Designing an antibody Fv against a phage ECF sigma factor

The starting design is an antibody Fv, modelled against a mainly helical site on an ECF sigma factor from Myoviridae sp. ctzS633. All structures and binding changes here are computed predictions, not measurements.

Target sequence: MNIRTDFTAPEVEYFREQCNFTRQQRAIFDLRVSDHSIIEVCDLLHISEATVGREIQKIKHKIVRVL

Starting design: VH: QVQLVQSGAEVKKPGSSVKVSCKASGGSISRLVIGWVRQAPGQGLEWVGSVLSLFDMINYARKFQGRVTITADKSSNIAYMELTSLRFEDTAVYYCARLRVKKGSDDSDGDAEWLDVWGQGTTVTVSS VL: QSALTQPPSASGSPGQSVTISCTGTYNDVENFKYVSWYQQHAGKVPKLMIFENSKRASGVPDRFSGSKSGNTASLTVSGLQAEDEADYYCSSYDGDPYHAVFGGGTKLTVL

Predicted structure:
Amino acid sequence: MNIRTDFTAPEVEYFREQCNFTRQQRAIFDLRVSDHSIIEVCDLLHISEATVGREIQKIKHKIVRVL
Amino acid sequence: QVQLVQSGAEVKKPGSSVKVSCKASGGSISRLVIGWVRQAPGQGLEWVGSVLSLFDMINYARKFQGRVTITADKSSNIAYMELTSLRFEDTAVYYCARLRVKKGSDDSDGDAEWLDVWGQGTTVTVSS
Amino acid sequence: QSALTQPPSASGSPGQSVTISCTGTYNDVENFKYVSWYQQHAGKVPKLMIFENSKRASGVPDRFSGSKSGNTASLTVSGLQAEDEADYYCSSYDGDPYHAVFGGGTKLTVL
Repeated sequence: MNIRTDFTAPEVEYFREQCNFTRQQRAIFDLRVSDHSIIEVCDLLHISEATVGREIQKIKHKIVRVL
Repeated sequence: QVQLVQSGAEVKKPGSSVKVSCKASGGSISRLVIGWVRQAPGQGLEWVGSVLSLFDMINYARKFQGRVTITADKSSNIAYMELTSLRFEDTAVYYCARLRVKKGSDDSDGDAEWLDVWGQGTTVTVSS
Repeated sequence: QSALTQPPSASGSPGQSVTISCTGTYNDVENFKYVSWYQQHAGKVPKLMIFENSKRASGVPDRFSGSKSGNTASLTVSGLQAEDEADYYCSSYDGDPYHAVFGGGTKLTVL
């Protein structure tokens, strides 16, 4: 399960505004909602799969807090 | 506003299974954290588990791991709790409720959680 | 065994104030930061009264108040009325995401 296809455009904008993402989390979120794979995110941002995985869990929790 | 309506009472034999449904209205089940709470006769409230199908987030209380399955179906807007290998002590009213979480915190632990919308409850009686 | 301890009963006369406590038993300060309170009349579904320690849910009278100091949360019911007779439960995050724990409950009797 990932976040890249589950949101409407209004929801994506709402999350950008309300979730208080860190700079790294915002970059990961933006790439994931633009249909980039985990591997592509790692390559584009120059971070490990482990880091992307941990930050995605934090992103998910921040999204849940504003549902 | 969100409302939760549960399936009717069940009478089951020991060793069998029960599947309780919780239909949401006023919102998509995929955007709700649905918690399950039970209450045996004359006893207190006991956490069973929760689901958020949006992210496939499922948590079970340790007491029920191995016997409980909690799911949600977006197309019908129904969440389910299935409990297997029923025992007499599983006799209880089973509630579904929406779990809310404090927003805006960067802290991933210690967040506030509360159950603001409750289903009417489903009585499950385990009897031989 | 509940991780949150409540007295099994409490009582007061109409017009008085009663305080119900909720104490964490294996408290990590990160896990027991925020408490919610539920009222349950006999045979009825629970109703949220207080969340985030002290915030009242919609429609809850201001004679219900909540507070928390250290490892103990308190629900105070002032100006007791007959309809306040019910069971009261505290609840808290227990260290796992989207997982809660309840206190054992307090039966409030209005004399």

Numbering runs sequentially along each chain, without an antibody numbering scheme. Residues marked heavy or light belong to the binder, and all others to the target.

In CDR-H2, heavy L52 rests against V64 and L67, heavy L54 against D6 and F7, and heavy M57 against K60, while heavy F55 nestles among F7, K60, I63 and V64. Heavy R31 hydrogen-bonds to the D6 backbone and forms a salt bridge with E11, and heavy D111 forms one with R65. Light P97 and Y98 meet H61, with the tyrosine hydrogen-bonding to it and also covering V64. Each design is made from, and compared with, the best one so far, called the template.

Problem. For heavy K102R, in which direction, if any, does predicted binding change?

Solution. Predicted binding improves greatly. The CDR-H3 lysine only grazes R65, whereas the arginine hydrogen-bonds to the backbone of R65 and L67, at the target's C-terminal end. Both side chains are positive, so the advantage probably comes from arginine's longer reach and broad hydrogen-donating guanidinium group. Heavy D111 also gains a hydrogen bond to H61. This design becomes the template.

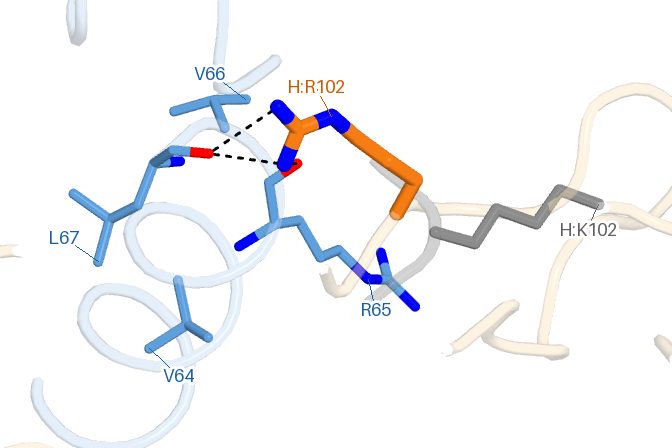
Heavy K102R beside V64, R65, V66 and L67, with the old side chain in gray, the new one in orange and target residues in blue. Only one of the repeated predictions is pictured each time, with dashes for its possible hydrogen bonds; the description keeps to bonds found in a majority of the models.

Problem. Is heavy M57F with light Y93A expected to weaken or strengthen the association?

Solution. It strengthens the modelled association. Heavy F57 keeps methionine's contact with K60 and adds H61, plausibly because a flat ring covers more of the helix surface. Nearby packing increases, though heavy D111 loses its bond to H61. Light 93, in CDR-L3, has no lasting target contact before or after, but an indirect contribution cannot be excluded. Both mutations are carried forward.

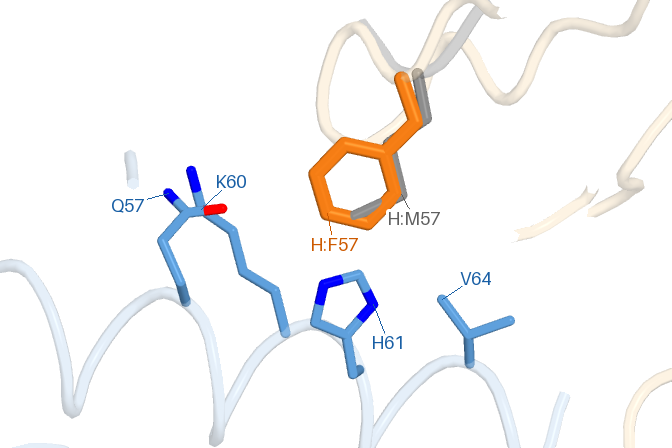
Heavy M57F with Q57, K60, H61 and V64.

Problem. What consequence does heavy F55D have for predicted binding?

Solution. Predicted binding becomes much weaker, and no reliable pose emerges. In the template, the phenylalanine sits among M1, F7, I63, V64 and K60. A short, charged aspartate would probably leave this largely nonpolar pocket unfilled and be costly to strip of water. The template stands.

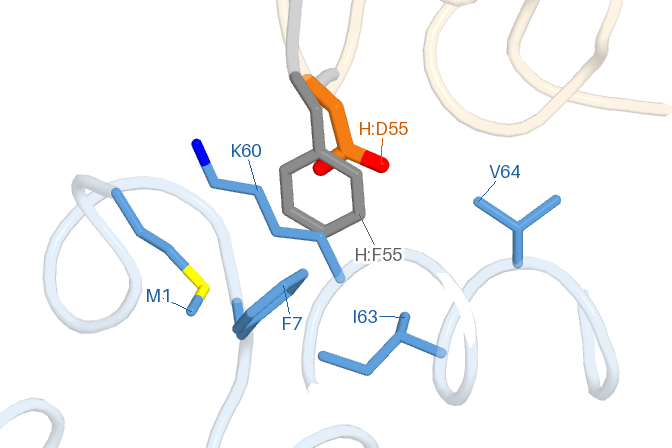
Heavy F55D laid onto the earlier design's pose, with M1, F7, K60, I63 and V64.

Problem. Would heavy E113L likely compromise the hold on the target?

Solution. Yes, the predicted hold loosens, and the mutation is dropped. Neither side chain at this CDR-H3 position keeps contact with the target, and heavy L52 actually gains packing against V64. The contacts do not explain the loss.

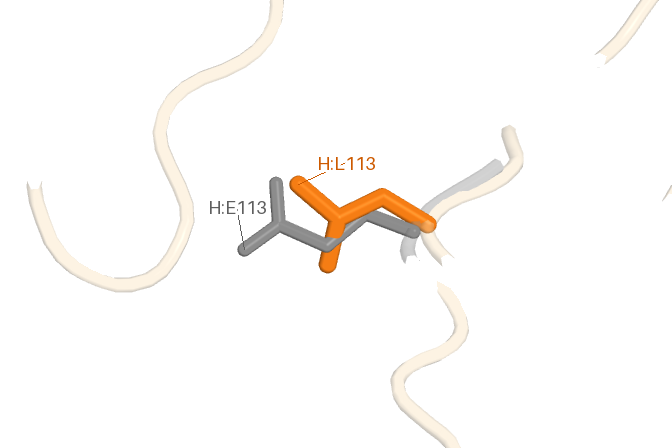
Heavy E113L, with no target residue close enough to draw.

Problem. For light N53D/D96Q, does computed binding move in either direction?

Solution. Computed binding stays about the same. One mutation adds a negative charge to CDR-L2 and the other removes one from CDR-L3, but neither position engages the target before or after. The template is retained.

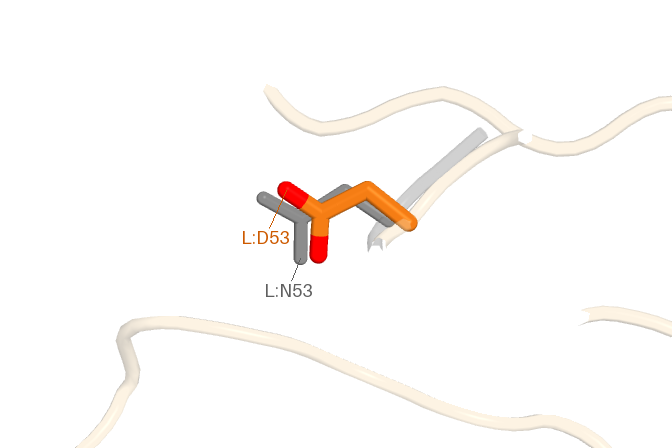
Light N53D, with no target residue within drawing range.

Problem. Does heavy S28P weaken or strengthen the predicted association?

Solution. It does neither appreciably in the model. Proline restricts the backbone, but this CDR-H1 position makes no persistent target contact with either residue. The serine stays.

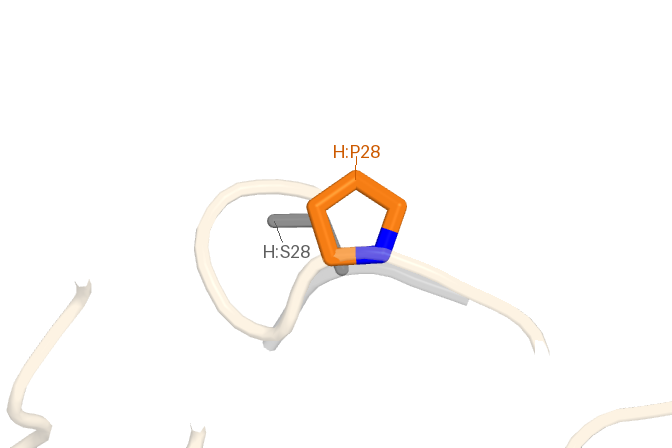
Heavy S28P, with no target residue near enough to show.

Problem. What does heavy R100V with light F32L/N53D/A100L do to predicted binding?

Solution. Predicted binding becomes stronger. Heavy R100 only brushes L67, and the valine has no regular target contact. The light positions, one in each CDR, have none before or after, so direct contacts do not account for the gain. The loops may be better supported, but no single mutation can be credited. All four enter the template.

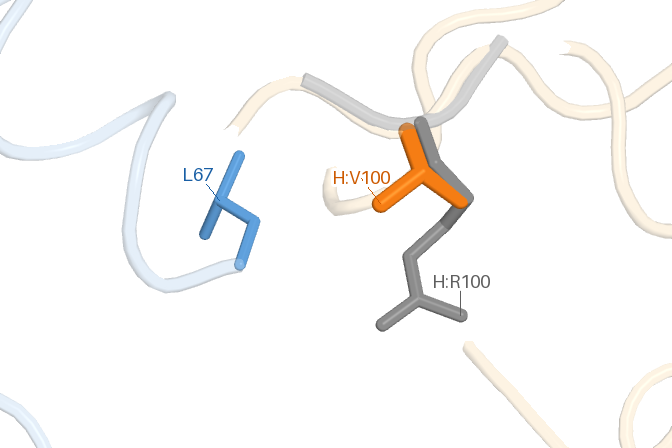
Heavy R100V with L67.

Problem. Would light A57P likely loosen the hold on the target?

Solution. That is unlikely, as the predicted hold is about the same. Neither alanine nor proline engages the target from this CDR-L2 position, and the mutation is not kept.

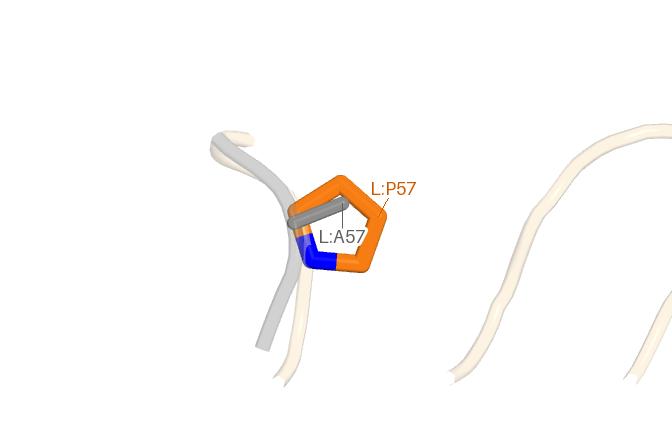
Light A57P, with no target residue close enough to draw.

Problem. For heavy D56W/D111Y, which way, if any, does predicted binding go?

Solution. Predicted binding deteriorates. Heavy Y111 still lies against R65 and hydrogen-bonds to it, but the aspartate's salt bridge is gone. Losing that charge pairing is a plausible cause, although the bulky heavy W56 could disturb CDR-H2 even without engaging the target. Neither mutation is kept.

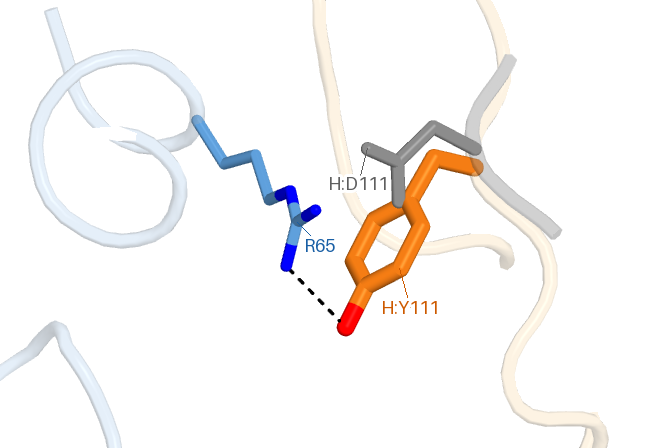
Heavy D111Y with R65.

Problem. Does heavy F57W/V101T/R102N with light Y98R weaken or strengthen the modelled association?

Solution. It weakens the modelled association greatly. Heavy W57 preserves the phenylalanine's contacts with K60, H61 and V64. However, heavy T101 gives up valine's packing against V64, and heavy N102 loses the backbone hydrogen bonds. Light R98 only skims H61, where tyrosine bonded to it and covered V64. Heavy L54 also leaves D6, and heavy K103 comes near the like-charged R65. The blame cannot be apportioned, and the template stands.

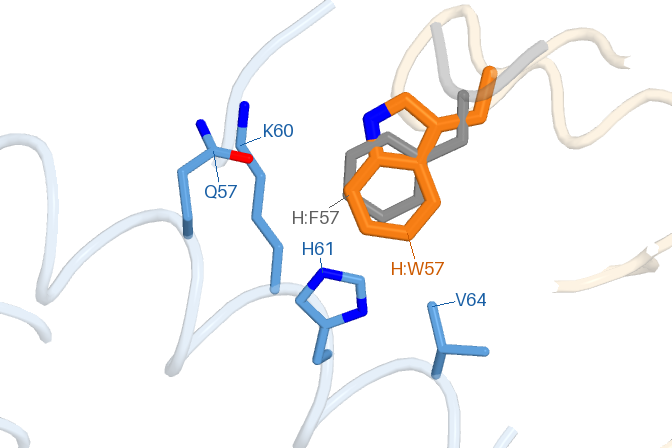
Heavy F57W with Q57, K60, H61 and V64.

Problem. How does heavy L54W/F57E/D111L with light Y98L affect predicted binding?

Solution. Predicted binding becomes far weaker, and the model finds no dependable placement. The mutations enlarge the side chain against D6 and F7, replace the ring over K60, H61 and V64 with a charge, remove the salt bridge partner of R65, and delete the hydroxyl that bonds to H61. Any of these could contribute, and none is carried forward.

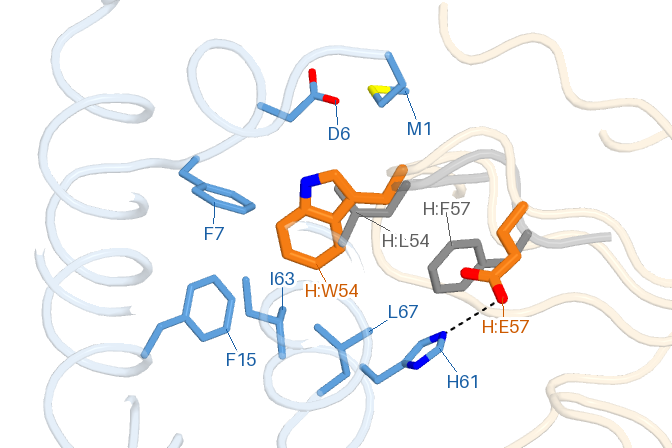
Heavy L54W/F57E with M1, D6, F7, F15, H61, I63 and L67.

Problem. Would heavy S28P with light D96Q likely compromise the hold?

Solution. Probably not, since the computed hold hardly changes. Both positions remain without settled target contacts, as on the earlier template, and neither mutation is adopted.

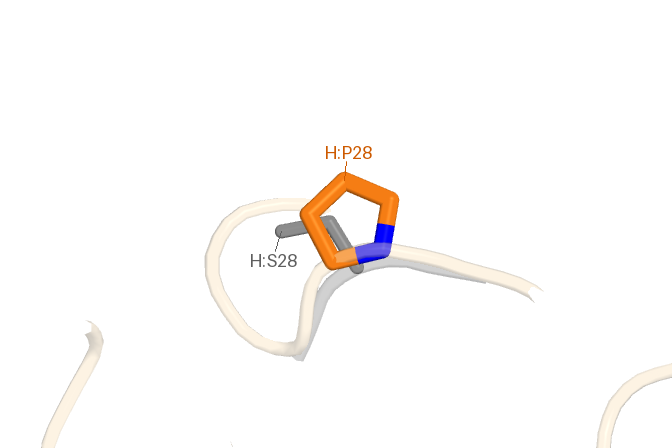
Heavy S28P, with no target residue within drawing range.

Problem. For heavy R102G, what is the direction of any predicted change in binding?

Solution. Predicted binding deteriorates. Glycine has no side chain to bond to the R65 and L67 backbone, and the pose shifts. Heavy L52 moves from L67 to V64, heavy V101 moves from V64 to R65, and heavy D111 loses its packing against R65. A new salt bridge from heavy D107 to K62 apparently does not compensate. The arginine, which seems to anchor the pose, stays.

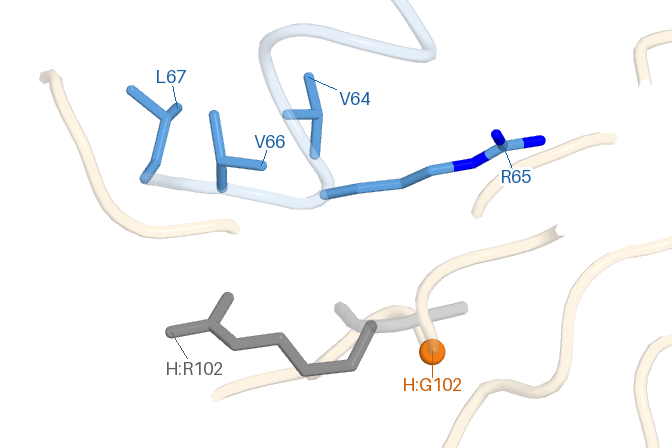
Heavy R102G with V64, R65, V66 and L67.

Problem. Is heavy L54N expected to weaken or strengthen the association?

Solution. It sharply weakens the predicted association. Leucine lies against D6 and F7, while the similarly sized but polar asparagine makes only glancing contact with M1 and D6. Heavy L52 loses L67 and light P97 loses H61, though heavy K103 gains packing with R65 and heavy D111 a bond to H61. Nonpolar contact with F7 appears to matter here, and the leucine stays.

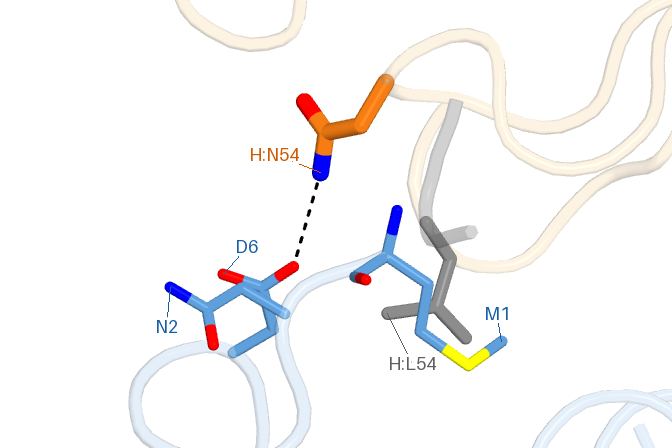
Heavy L54N with M1, N2 and D6, the old binder laid onto the new pose.

Problem. What consequence does heavy D56V/R102D have for computed binding?

Solution. Computed binding becomes much weaker. Heavy 56 again makes no lasting target contact. Heavy D102 loses the arginine's hydrogen bonds, and heavy L52 comes away from L67. A short carboxylate cannot donate hydrogen bonds to backbone oxygens, which fits the glycine result, although heavy D56V may share responsibility. The template is unchanged.

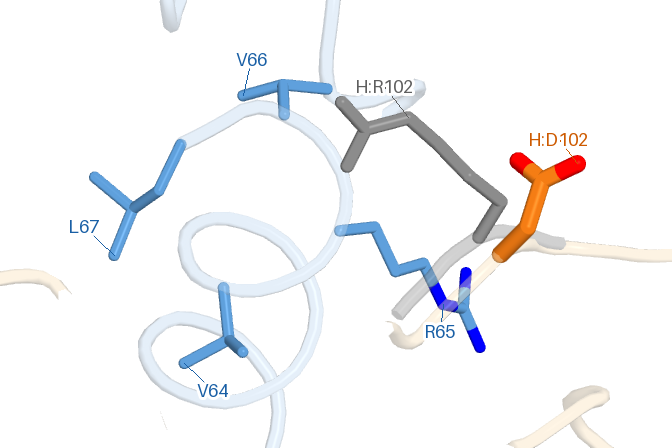
Heavy R102D with V64, R65, V66 and L67.

Problem. Would heavy S28P alone likely compromise the current template's hold?

Solution. That is unlikely, with the predicted hold much as before. The position still does not engage the target, and serine is retained.

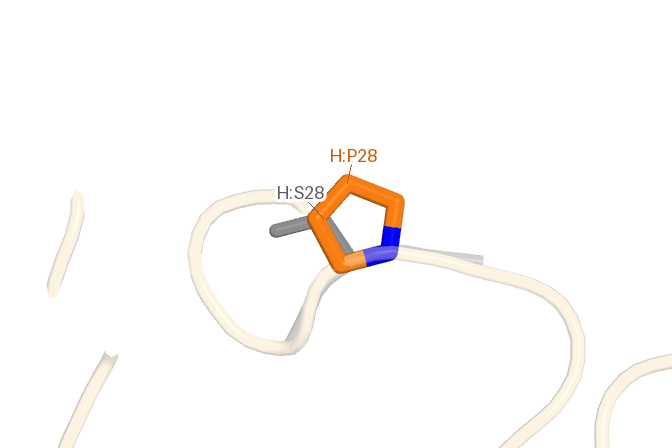
Heavy S28P, with no target residue near enough to show.

Problem. For heavy F55Y, which way, if any, does predicted binding move?

Solution. Predicted binding deteriorates severely, and no trustworthy pose is found. Tyrosine adds only a hydroxyl to the ring that sits among M1, F7, K60, I63 and V64. Taken with the aspartate result, this suggests a snug pocket that tolerates polar groups poorly. The phenylalanine stays.

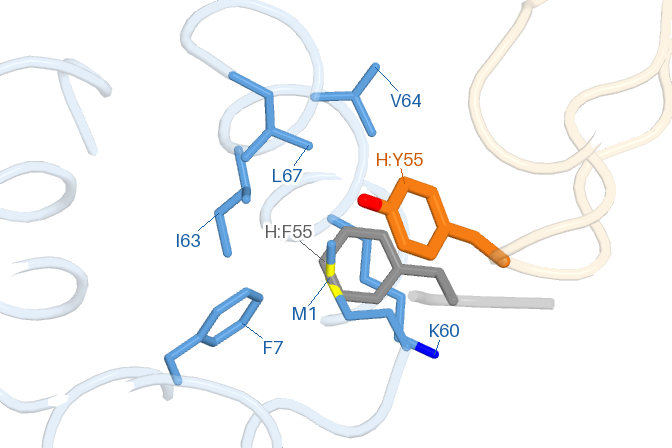
Heavy F55Y with M1, F7, K60, I63, V64 and L67.

Problem. Does light D96Q alone weaken or strengthen the predicted association?

Solution. It does neither to any clear degree in the model. Although next to light P97, this position does not engage the target as aspartate or glutamine. The template stands.

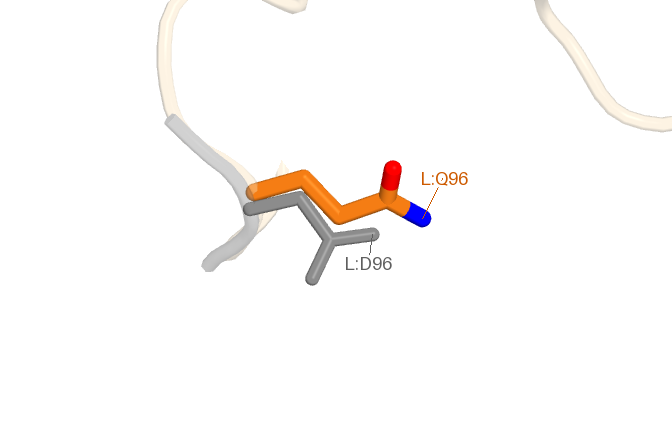
Light D96Q, with no target residue close enough to draw.

The best design overall carries heavy M57F/R100V/K102R and light F32L/N53D/Y93A/A100L. Its interface is confidently modelled, and its predicted binding is far better than that of the start.

Final design: VH: QVQLVQSGAEVKKPGSSVKVSCKASGGSISRLVIGWVRQAPGQGLEWVGSVLSLFDFINYARKFQGRVTITADKSSNIAYMELTSLRFEDTAVYYCARLVVRKGSDDSDGDAEWLDVWGQGTTVTVSS VL: QSALTQPPSASGSPGQSVTISCTGTYNDVENLKYVSWYQQHAGKVPKLMIFEDSKRASGVPDRFSGSKSGNTASLTVSGLQAEDEADYYCSSADGDPYHLVFGGGTKLTVL

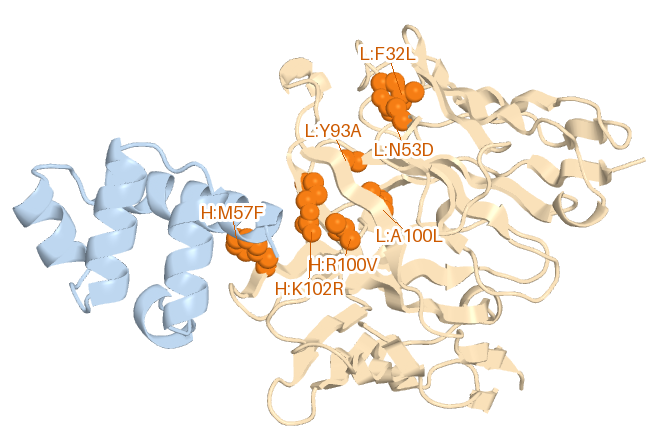
The whole final complex, with the target in pale blue, the binder in pale orange and side chains that differ from the start as orange spheres.

The predictions favor a nonpolar CDR-H2 surface, with phenylalanine at heavy 55 in the pocket around F7, I63 and V64, and leucine at heavy 54 against D6 and F7. They also favor arginine at heavy 102, donating hydrogen bonds to the R65 and L67 backbone. These three positions have the clearest evidence, from single mutations.

Designs with several mutations give less direct support to an aromatic ring at heavy 57, valine at heavy 101 against V64, aspartate at heavy 111 opposite R65, and tyrosine at light 98 against H61 and V64. Heavy R31, heavy L52 and light P97 complete the modelled interface but are never varied.

The predictions argue against polar groups at heavy 54 or 55, even an added hydroxyl at 55, and against short side chains at heavy 102. The mutations tried at heavy 28, light 57 and light 96 make little difference. Positions without target contacts still deserve care, since heavy E113L lowers predicted binding without making any.